The surface this binder covers on the manganese transport regulator from Chloroflexota has two parts. In one, helices, short strands and loops present a mixture of polar and hydrophobic side chains. In the other, a loop displays a proline, a leucine and a glutamine in succession.

Target sequence: MSSEHLSESMEMYLKAMLEMSDREPATVNRLAERLGVTPVSANEMVRKLDEHGLAKHTPYKGVALTEKGREVACNVMRRQRLWEVFLFDHLKIEWSKIYELACSLEHATAPEVTDALAAFLGDPKTCPRGNPIPAADGSFVPLDGIPLSEATVGDVLRVVAINATSTDVLKYLQDRNILPGSEIKALDAAPLQGPLTIGVGGKEVALGLQIADFVLVGPQTSQK

The starting design is a 93-residue minibinder: GSDEYFEYDQAIDREEREFKRLYQELADRYYARERPYKARRAGGAGRDEDDEAWFAEFQRADNRFMAEYKRFSRNYDLEGLRRLVRELRRFLQ

Computed backbone of the complex, before any changes:
């Protein structure tokens, strides 16, 4: 009973590992970069998470969540994404600011508050960035699509989700009408990983591929 | 032990950083030749088959190197990354 409290730092690592898990290996260096800490500090936290049975430093595979760690990470992600919905839909906070503000709320949110918030919001399935909100049991529907950086010239696509987490990157995308639901036309791809030129909101925009990587897209659907 | 895993992570990171550094050199060489060529074409000069062949070779190399990088990085394959860095370095010599 007394062992159920996790530090704010431990929760941030577990959430980061979950967010990375279907795109790239969670490594000590990538965790350090994502969380703004040194590799030595990240390695020490990974050891601590391993000791708690929440993560495992797997030989030659990086760092992986255990089942228990995934459950905790899903719970943190659920709290964060429910707060995104509340901040955006009810408090009318600017879209680009919702991730970082929700992160400051998630660690103080008791389970009964999380459940009440979900009920109040009508059990939303996606956040304002288009990402899935884990159910209370940790389940969620995986997103389909590709990173915009992998689009083919001539493609007509729709933004499914934005997985960027910094206010600056989210604002950059917002200012260019690159939001969940936006229609994007891939117009030109400069060679050698040069910029991708897209049509969005009636304008042409050149994006660096690093920014385009944050934008998950699917085909412009002719069904539902 | 756990220091061994940390050392492997650091080795991966070093190879990924080196690949990115060499890849920037690849891109710099491409555009150092491509930009003047496009300026001449815009000024009315005809196509140059040697330049076009060079651009096509660089674009094929780019596609291969980047596809392999993504594969080795996603698979956490240190030996693959080391080979790739050596191959890219050789290409640039």
């Amino acid at each position: 009973m007394s062992s159920e409290h996790l530090s704010e730092s431990m929760e941030m690592y577990l959430k980061a590992m979950l967010e990375m898990s279907d795109r790239e290996p969670a490594t000590v260096n990538r965790l350090a970069e994502r969380l703004g800490v040194t590799p030595v500090s990240a390695n020490e936290m990974v050891r601590k998470l391993d000791e708690h049975g929440l993560a495992k430093h797997t030989p030659y595979k990086g760092v992986a969540l255990t089942e228990k760690g995934r459950e905790v990470a899903c719970n943190v992600m659920r709290r964060q994404r429910l707060w995104e919905v509340f901040l955006f839909d009810h408090l009318k906070i600017e879209w680009s600011k919702i991730y970082e503000l929700a992160c400051s709320l998630e660690h103080a949110t008791a389970p009964e508050v999380t459940d009440a918030l979900a009920a109040f919001l009508g059990d939303p399935k996606t956040c304002p960035r288009g990402n899935p909100i884990p159910a209370a049991d940790g389940s969620f529907v995986p997103l389909d699509g590709i990173p915009l950086s992998e689009a083919t010239v001539g493609d007509v696509l729709r933004v499914v989700a934005i997985n960027a987490t910094s206010t600056d990157v989210l604002k950059y995308l917002q200012d260019r009408n690159i939001l969940p639901g936006s229609e994007i036309k891939a117009l030109d791809a400069a060679p050698l990983q040069g910029p991708l030129t897209i049509g969005v909101g009636g304008k042409e925009v050149a994006l660096g591929l690093q920014i385009a990587d944050f934008v998950l897209v699917g085909p412009q659907t002719s069904q539902k | 032990g756990s220091d061994e895993y940390f050392e492997y992570d650091q080795a991966i990171d070093r190879e990924e950083r080196e690949f990115k550094r060499l890849y920037q050199e690849l891109a710099d060489r491409y555009y150092a030749r491509e930009r003047p060529y496009k300026a001449r074409r815009a000024g009315g000069a005809g196509r140059d088959e040697d330049d076009e062949a060079w651009f096509a070779e660089f674009q094929r190399a780019d596609n291969r190197f980047m596809a392999e990088y993504k594969r080795f990085s996603r698979n956490y394959d240190l030996e693959g990354l080391r080979r790739l860095v050596r191959e890219l370095r050789r290409f640039l010599q």

All structures and binding effects described here are computed, and none has been checked by experiment. Each variant is made from the baseline, the best design so far, and compared with it.

## Tyr8Phe

Does binder Tyr8, in the first helix, need the hydroxyl that Tyr8Phe removes?

Prediction: The calculation rates the variant about level with the baseline. Either ring rests against target Tyr60, which suggests that the hydroxyl adds little to this contact. Tyr8 stays.

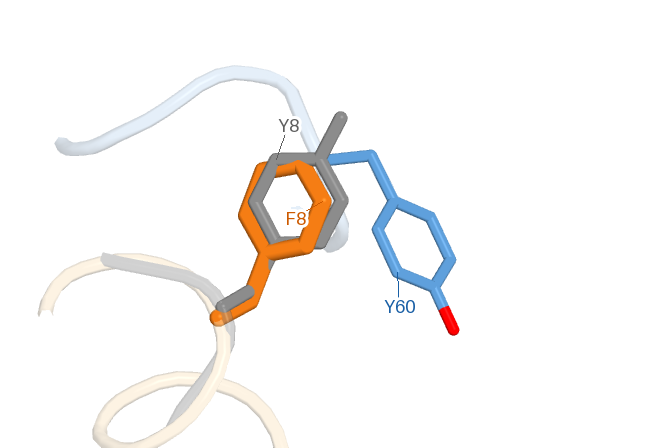
Tyr8Phe beside target Tyr60, with the old side chain in gray, the new one in orange and target residues in blue. Throughout, dashed lines are the polar contacts of just the one model drawn; the text counts only contacts that most of the models share.

## Tyr30Phe

What does the same replacement do farther along the helix, as Tyr30Phe?

Prediction: Computed affinity is essentially unchanged. Phenylalanine covers target Pro191 and Leu192 as tyrosine does, and these nonpolar partners seem to suit either ring. Binder Tyr23 gains a hydrogen bond to the target's Leu192 backbone without evident benefit, and the baseline stands.

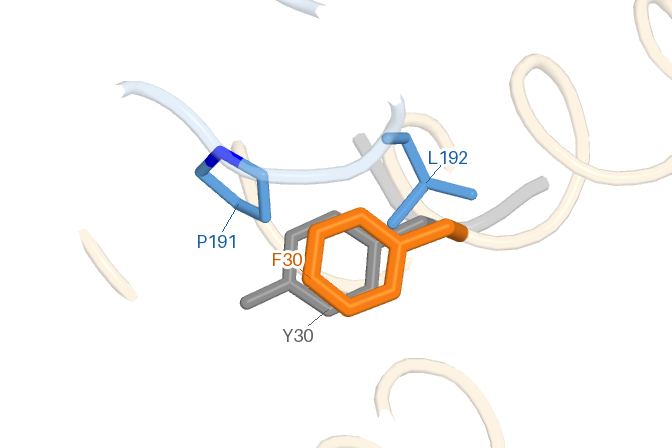
Tyr30Phe with target Pro191 and Leu192.

## Tyr5Leu

Near the start of the first helix, how does Tyr5Leu, which trades a ring for a branched chain, affect binding?

Prediction: The variant is neither favored nor disfavored by the calculation. Leucine keeps the tyrosine's contacts with target His57 and Pro59, so an aromatic ring appears unnecessary here. The replacement is not carried forward.

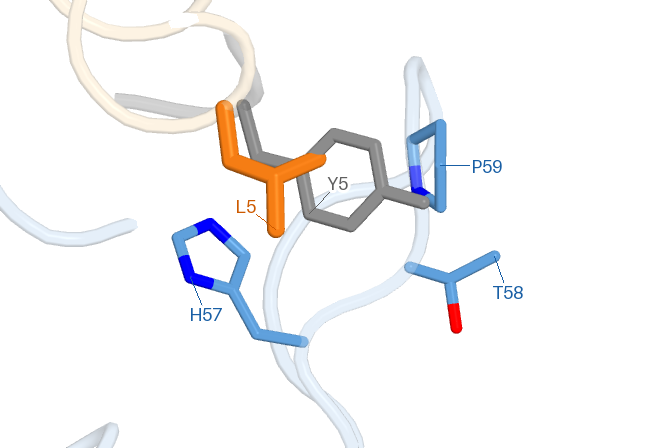
Tyr5Leu with target His57, Thr58 and Pro59.

## Tyr23Thr

What happens when Tyr23Thr puts a short polar side chain in the middle of the first helix?

Prediction: Modeled binding stays about the same. Tyr23 lies against target Leu192 and Gln193 and hydrogen bonds to the Gln193 backbone, whereas threonine makes no lasting target contact. Binder Ala27 also loses touch with Leu192, and binder Asp62 shifts its hydrogen bond from the Leu192 backbone to Gln193. That shift may compensate in part, but the contacts do not fully explain the tolerance. Tyr23 is retained.

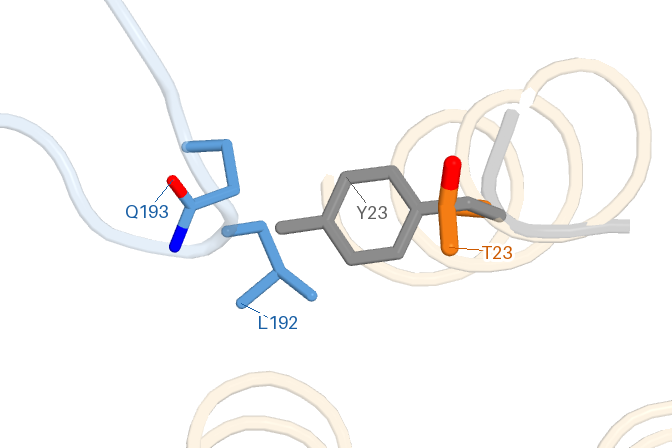
Tyr23Thr with target Leu192 and Gln193.

## Ala27Leu

One turn along, Ala27Leu enlarges a hydrophobic side chain. How does the design respond?

Prediction: It is predicted to bind more weakly. Alanine sits against target Leu192, but with leucine the binder cannot be placed reliably on the target, so its new contacts are unknown. Crowding is a plausible cause, since leucine needs much more room than a methyl group. The baseline keeps Ala27.

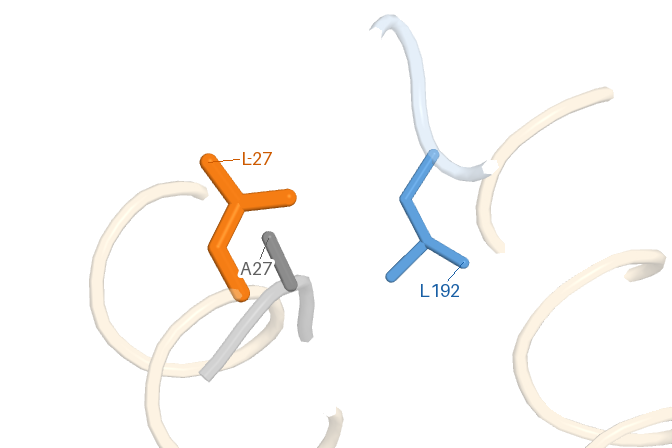
Ala27Leu with target Leu192.

## Glu16Trp

What follows from Glu16Trp, which exchanges a negative charge on the first helix for a broad aromatic ring?

Prediction: This variant underperforms in silico. Glu16 forms a salt bridge with target Arg30, which neutral tryptophan cannot reproduce. The modeled complex is too uncertain to show what the ring does instead, so lost charge, added bulk or both could be responsible. Glu16 remains.

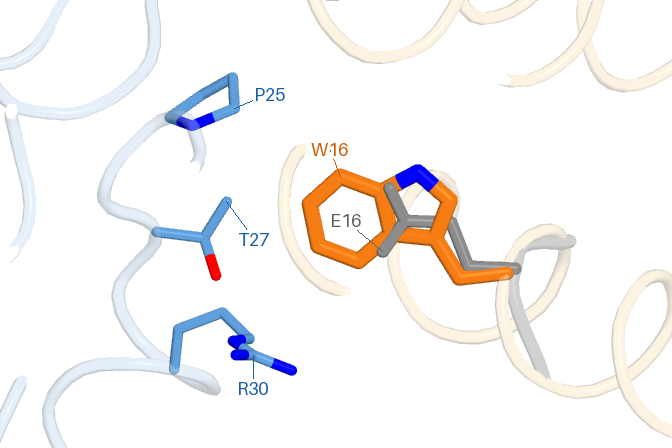
Glu16Trp with target Pro25, Thr27 and Arg30.

## Gln10Asn

Gln10Asn shortens an amide side chain in the first helix by one carbon. Does the reach matter?

Prediction: Predicted affinity hardly moves. Both amides hydrogen bond to target Asn29, so either length seems adequate. The backbone of binder Asp9 loses its own hydrogen bond to Asn29 at no apparent cost, and the baseline is unchanged.

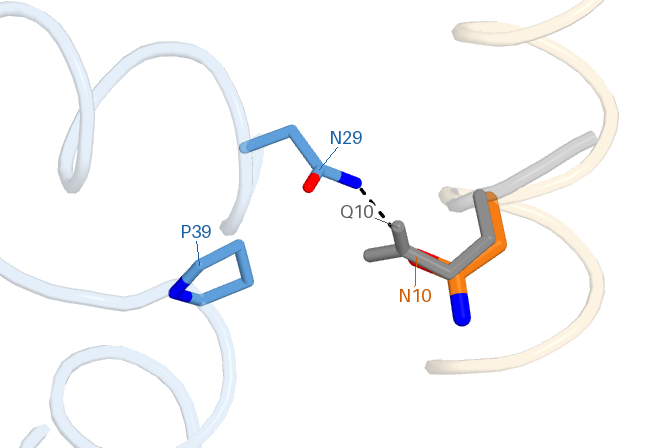
Gln10Asn with target Asn29 and Pro39.

## Ala27Phe

Back at binder position 27, how does the flat ring of Ala27Phe fare?

Prediction: The replacement is disfavored by the calculation. Despite its size, phenylalanine only grazes target Leu192, where alanine makes steady contact. Binder Tyr23 stops resting on Leu192 and bonds to its backbone, while binder Asp62 gives up that backbone for target Gln193. Together with the leucine result, this suggests that bulk at position 27 disturbs the fit against the loop. Alanine stays.

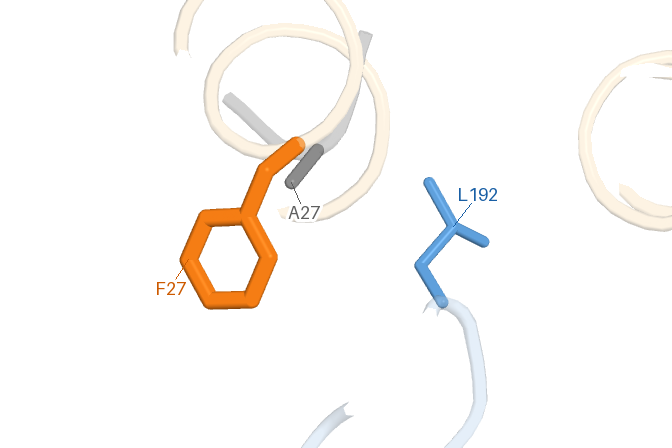
Ala27Phe with target Leu192.

## Tyr76Leu

In a binder loop after the second helix, Tyr76Leu substitutes a smaller, purely nonpolar side chain. What is the effect?

Prediction: The variant is predicted to bind far more tightly and becomes the baseline. Tyrosine touches target Pro25, Thr27, Tyr60, Lys61 and Gly62, and leucine keeps Pro25, Thr27 and Lys61. Elsewhere, binder Phe6 gains contact with target Val40. Binder Asp9 now meets target Thr27 and hydrogen bonds to the Val28 backbone, while losing its backbone bond to Asn29. One reading is that the smaller residue lets the first helix settle more closely, improving the interface beyond the replaced position.

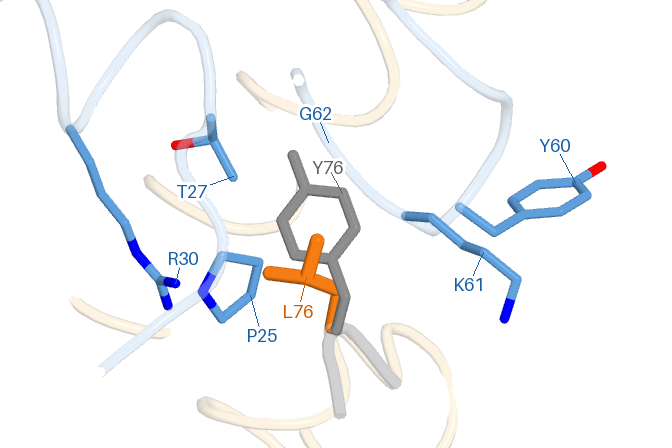
Tyr76Leu with target Pro25, Thr27, Arg30, Tyr60, Lys61 and Gly62.

## Tyr5Ala

With binder Leu76 in place, what does Tyr5Ala do by cutting a side chain down to a methyl group?

Prediction: It outperforms the baseline in silico and is carried forward. Alanine keeps the contacts with target His57 and Pro59 and adds Thr58. The backbone of binder Gly1 gains a hydrogen bond to His57, and binder Glu4 and Gln59 pick up contacts with target Pro59 and Pro191, respectively. A small side chain may let the start of the helix approach more closely. That would fit the neutral result for the larger leucine, although leucine was tried in the starting design.

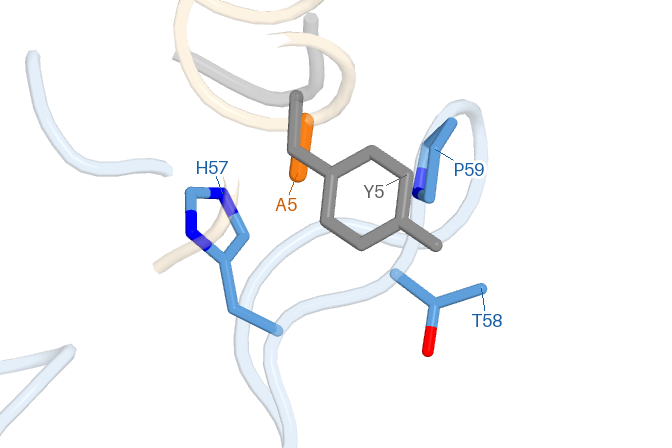
Tyr5Ala with target His57, Thr58 and Pro59.

## Arg17Lys

The baseline is now Tyr5Ala+Tyr76Leu. Does exchanging one positive side chain for another in the first helix, with Arg17Lys, alter binding?

Prediction: No appreciable change is predicted. Neither residue has a persistent contact with the target, and the charge is conserved, which probably explains the result. Arg17 is kept.

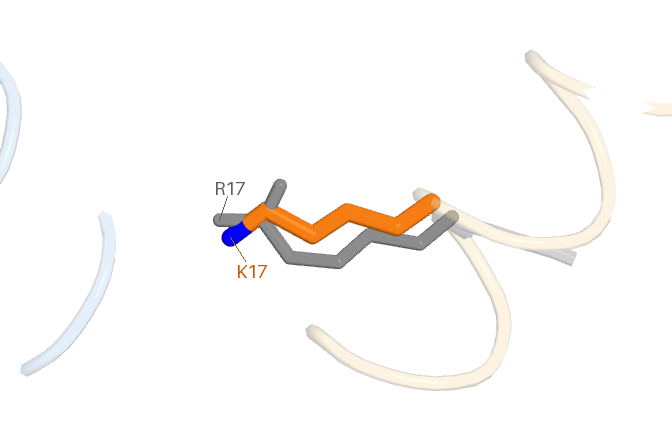
Arg17Lys, with no target residue near enough to be drawn.

## Gln59Ile

On the second helix, Gln59Ile turns an amide into a branched hydrocarbon. How does that compare?

Prediction: The two designs perform about equally in silico. Both side chains touch target Pro191. Although a proline ring is a reasonable partner for isoleucine, glutamine's carbon chain may already serve as well. The baseline keeps Gln59.

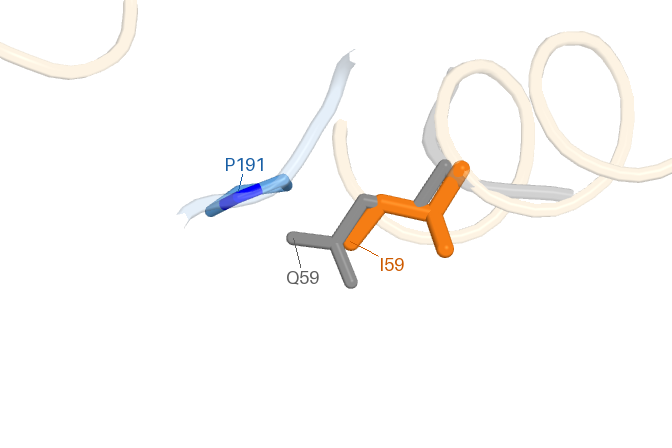
Gln59Ile with target Pro191.

## Phe58Thr

Next door, what comes of Phe58Thr, which puts a small polar group in place of an aromatic ring?

Prediction: The calculation shows no clear preference. Neither side chain steadily engages the target, so even this large chemical change seems to leave the interface alone. Phe58 remains.

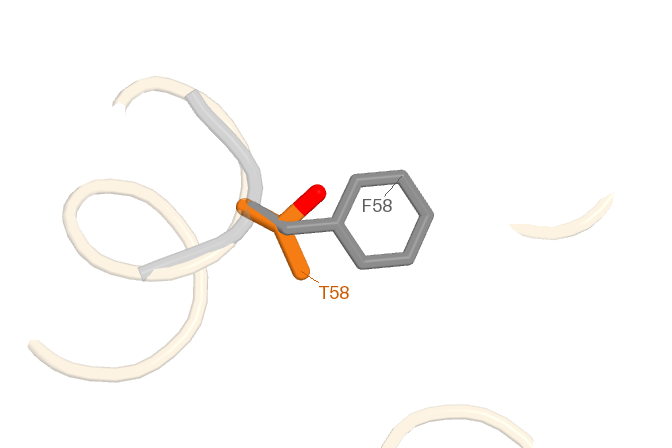
Phe58Thr, with no target residue close enough to appear.

## Tyr23Ile

How does binder position 23 respond to Tyr23Ile, which is branched like threonine but nonpolar?

Prediction: Predicted affinity is about that of the baseline. Here tyrosine contacts target Leu192 and Gln193 and hydrogen bonds to the Leu192 backbone, while isoleucine holds no steady contact. As with threonine, binder Asp62 moves its hydrogen bond from the Leu192 backbone to Gln193. Tyr23 stays, though it appears to contribute less than its contacts suggest.

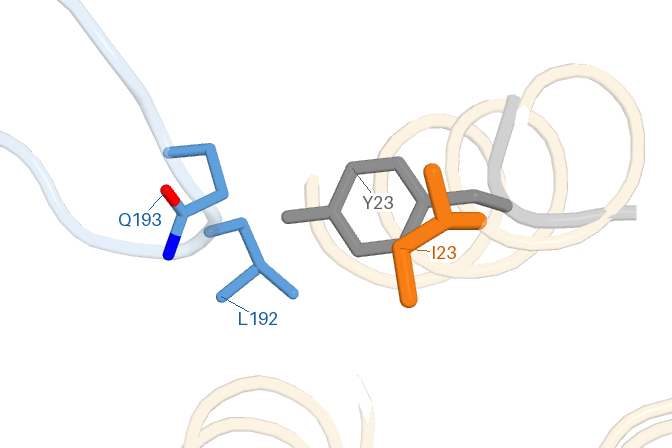
Tyr23Ile with target Leu192 and Gln193.

## Asp9Asn

Asp9Asn removes a charge from the first helix while nearly preserving shape. What does that do?

Prediction: The replacement is predicted to weaken binding greatly, so Asp9 is retained. Aspartate hydrogen bonds to target His57 and the Val28 backbone, and asparagine keeps only the contact with target Thr27. Binder Gly1 loses its backbone bonds to target Arg47 and His57, and binder Glu4 leaves target Pro59. New contacts from binder Tyr8 to Pro59 and binder Gln10 to target Asn29 do not make up the difference. The site probably needs a carboxylate, whose oxygens can both accept hydrogen bonds, whereas the amide puts a donor in place of one.

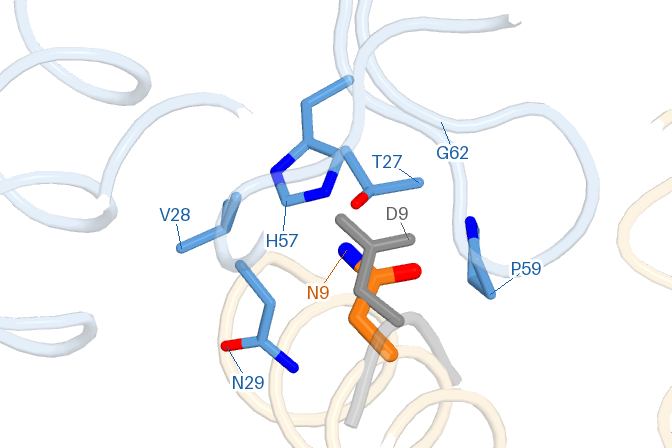
Asp9Asn with target Thr27, Val28, Asn29, His57, Pro59 and Gly62.

## What the predictions favor

The best design is Tyr5Ala+Tyr76Leu, with a confidently modeled interface and a predicted affinity far higher than that of the start.

Final sequence: GSDEAFEYDQAIDREEREFKRLYQELADRYYARERPYKARRAGGAGRDEDDEAWFAEFQRADNRFMAEYKRFSRNLDLEGLRRLVRELRRFLQ

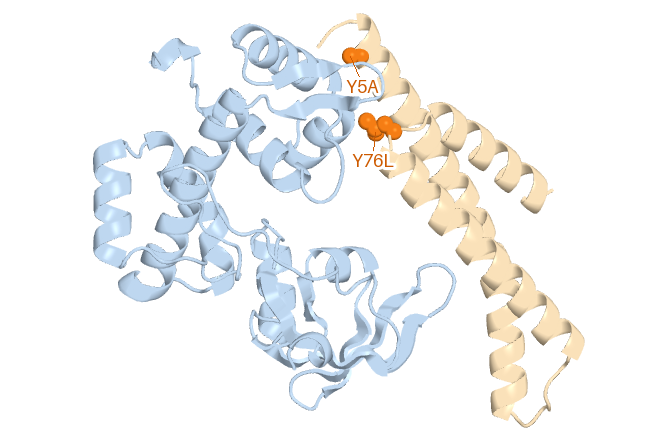
The final complex, with the target in pale blue, the binder in pale orange and the replaced side chains, Ala5 and Leu76, as orange spheres.

On the mixed patch, the predictions favor aspartate at binder position 9, bonded to target His57 and the Val28 backbone; even asparagine is strongly disfavored. They prefer leucine to tyrosine at position 76, which in the final model lies against target Pro25, Thr27, Tyr60 and Lys61, and a small alanine at position 5, against target His57, Thr58 and Pro59. At position 16 they favor glutamate, paired with target Arg30, over tryptophan.

At the target loop from Pro191 to Gln193, they favor keeping binder position 27 small and avoiding leucine or phenylalanine there. Binder positions 23 and 59 tolerate different chemistry, while 8 and 30 accept either aromatic ring tried and 10 either amide. Binder Phe6, Leu26, Tyr31 and Asp62 are among the other interface residues, but no variant tests their importance. Overall, the calculations favor compact nonpolar side chains where the fit appears tight, with the acidic contacts preserved.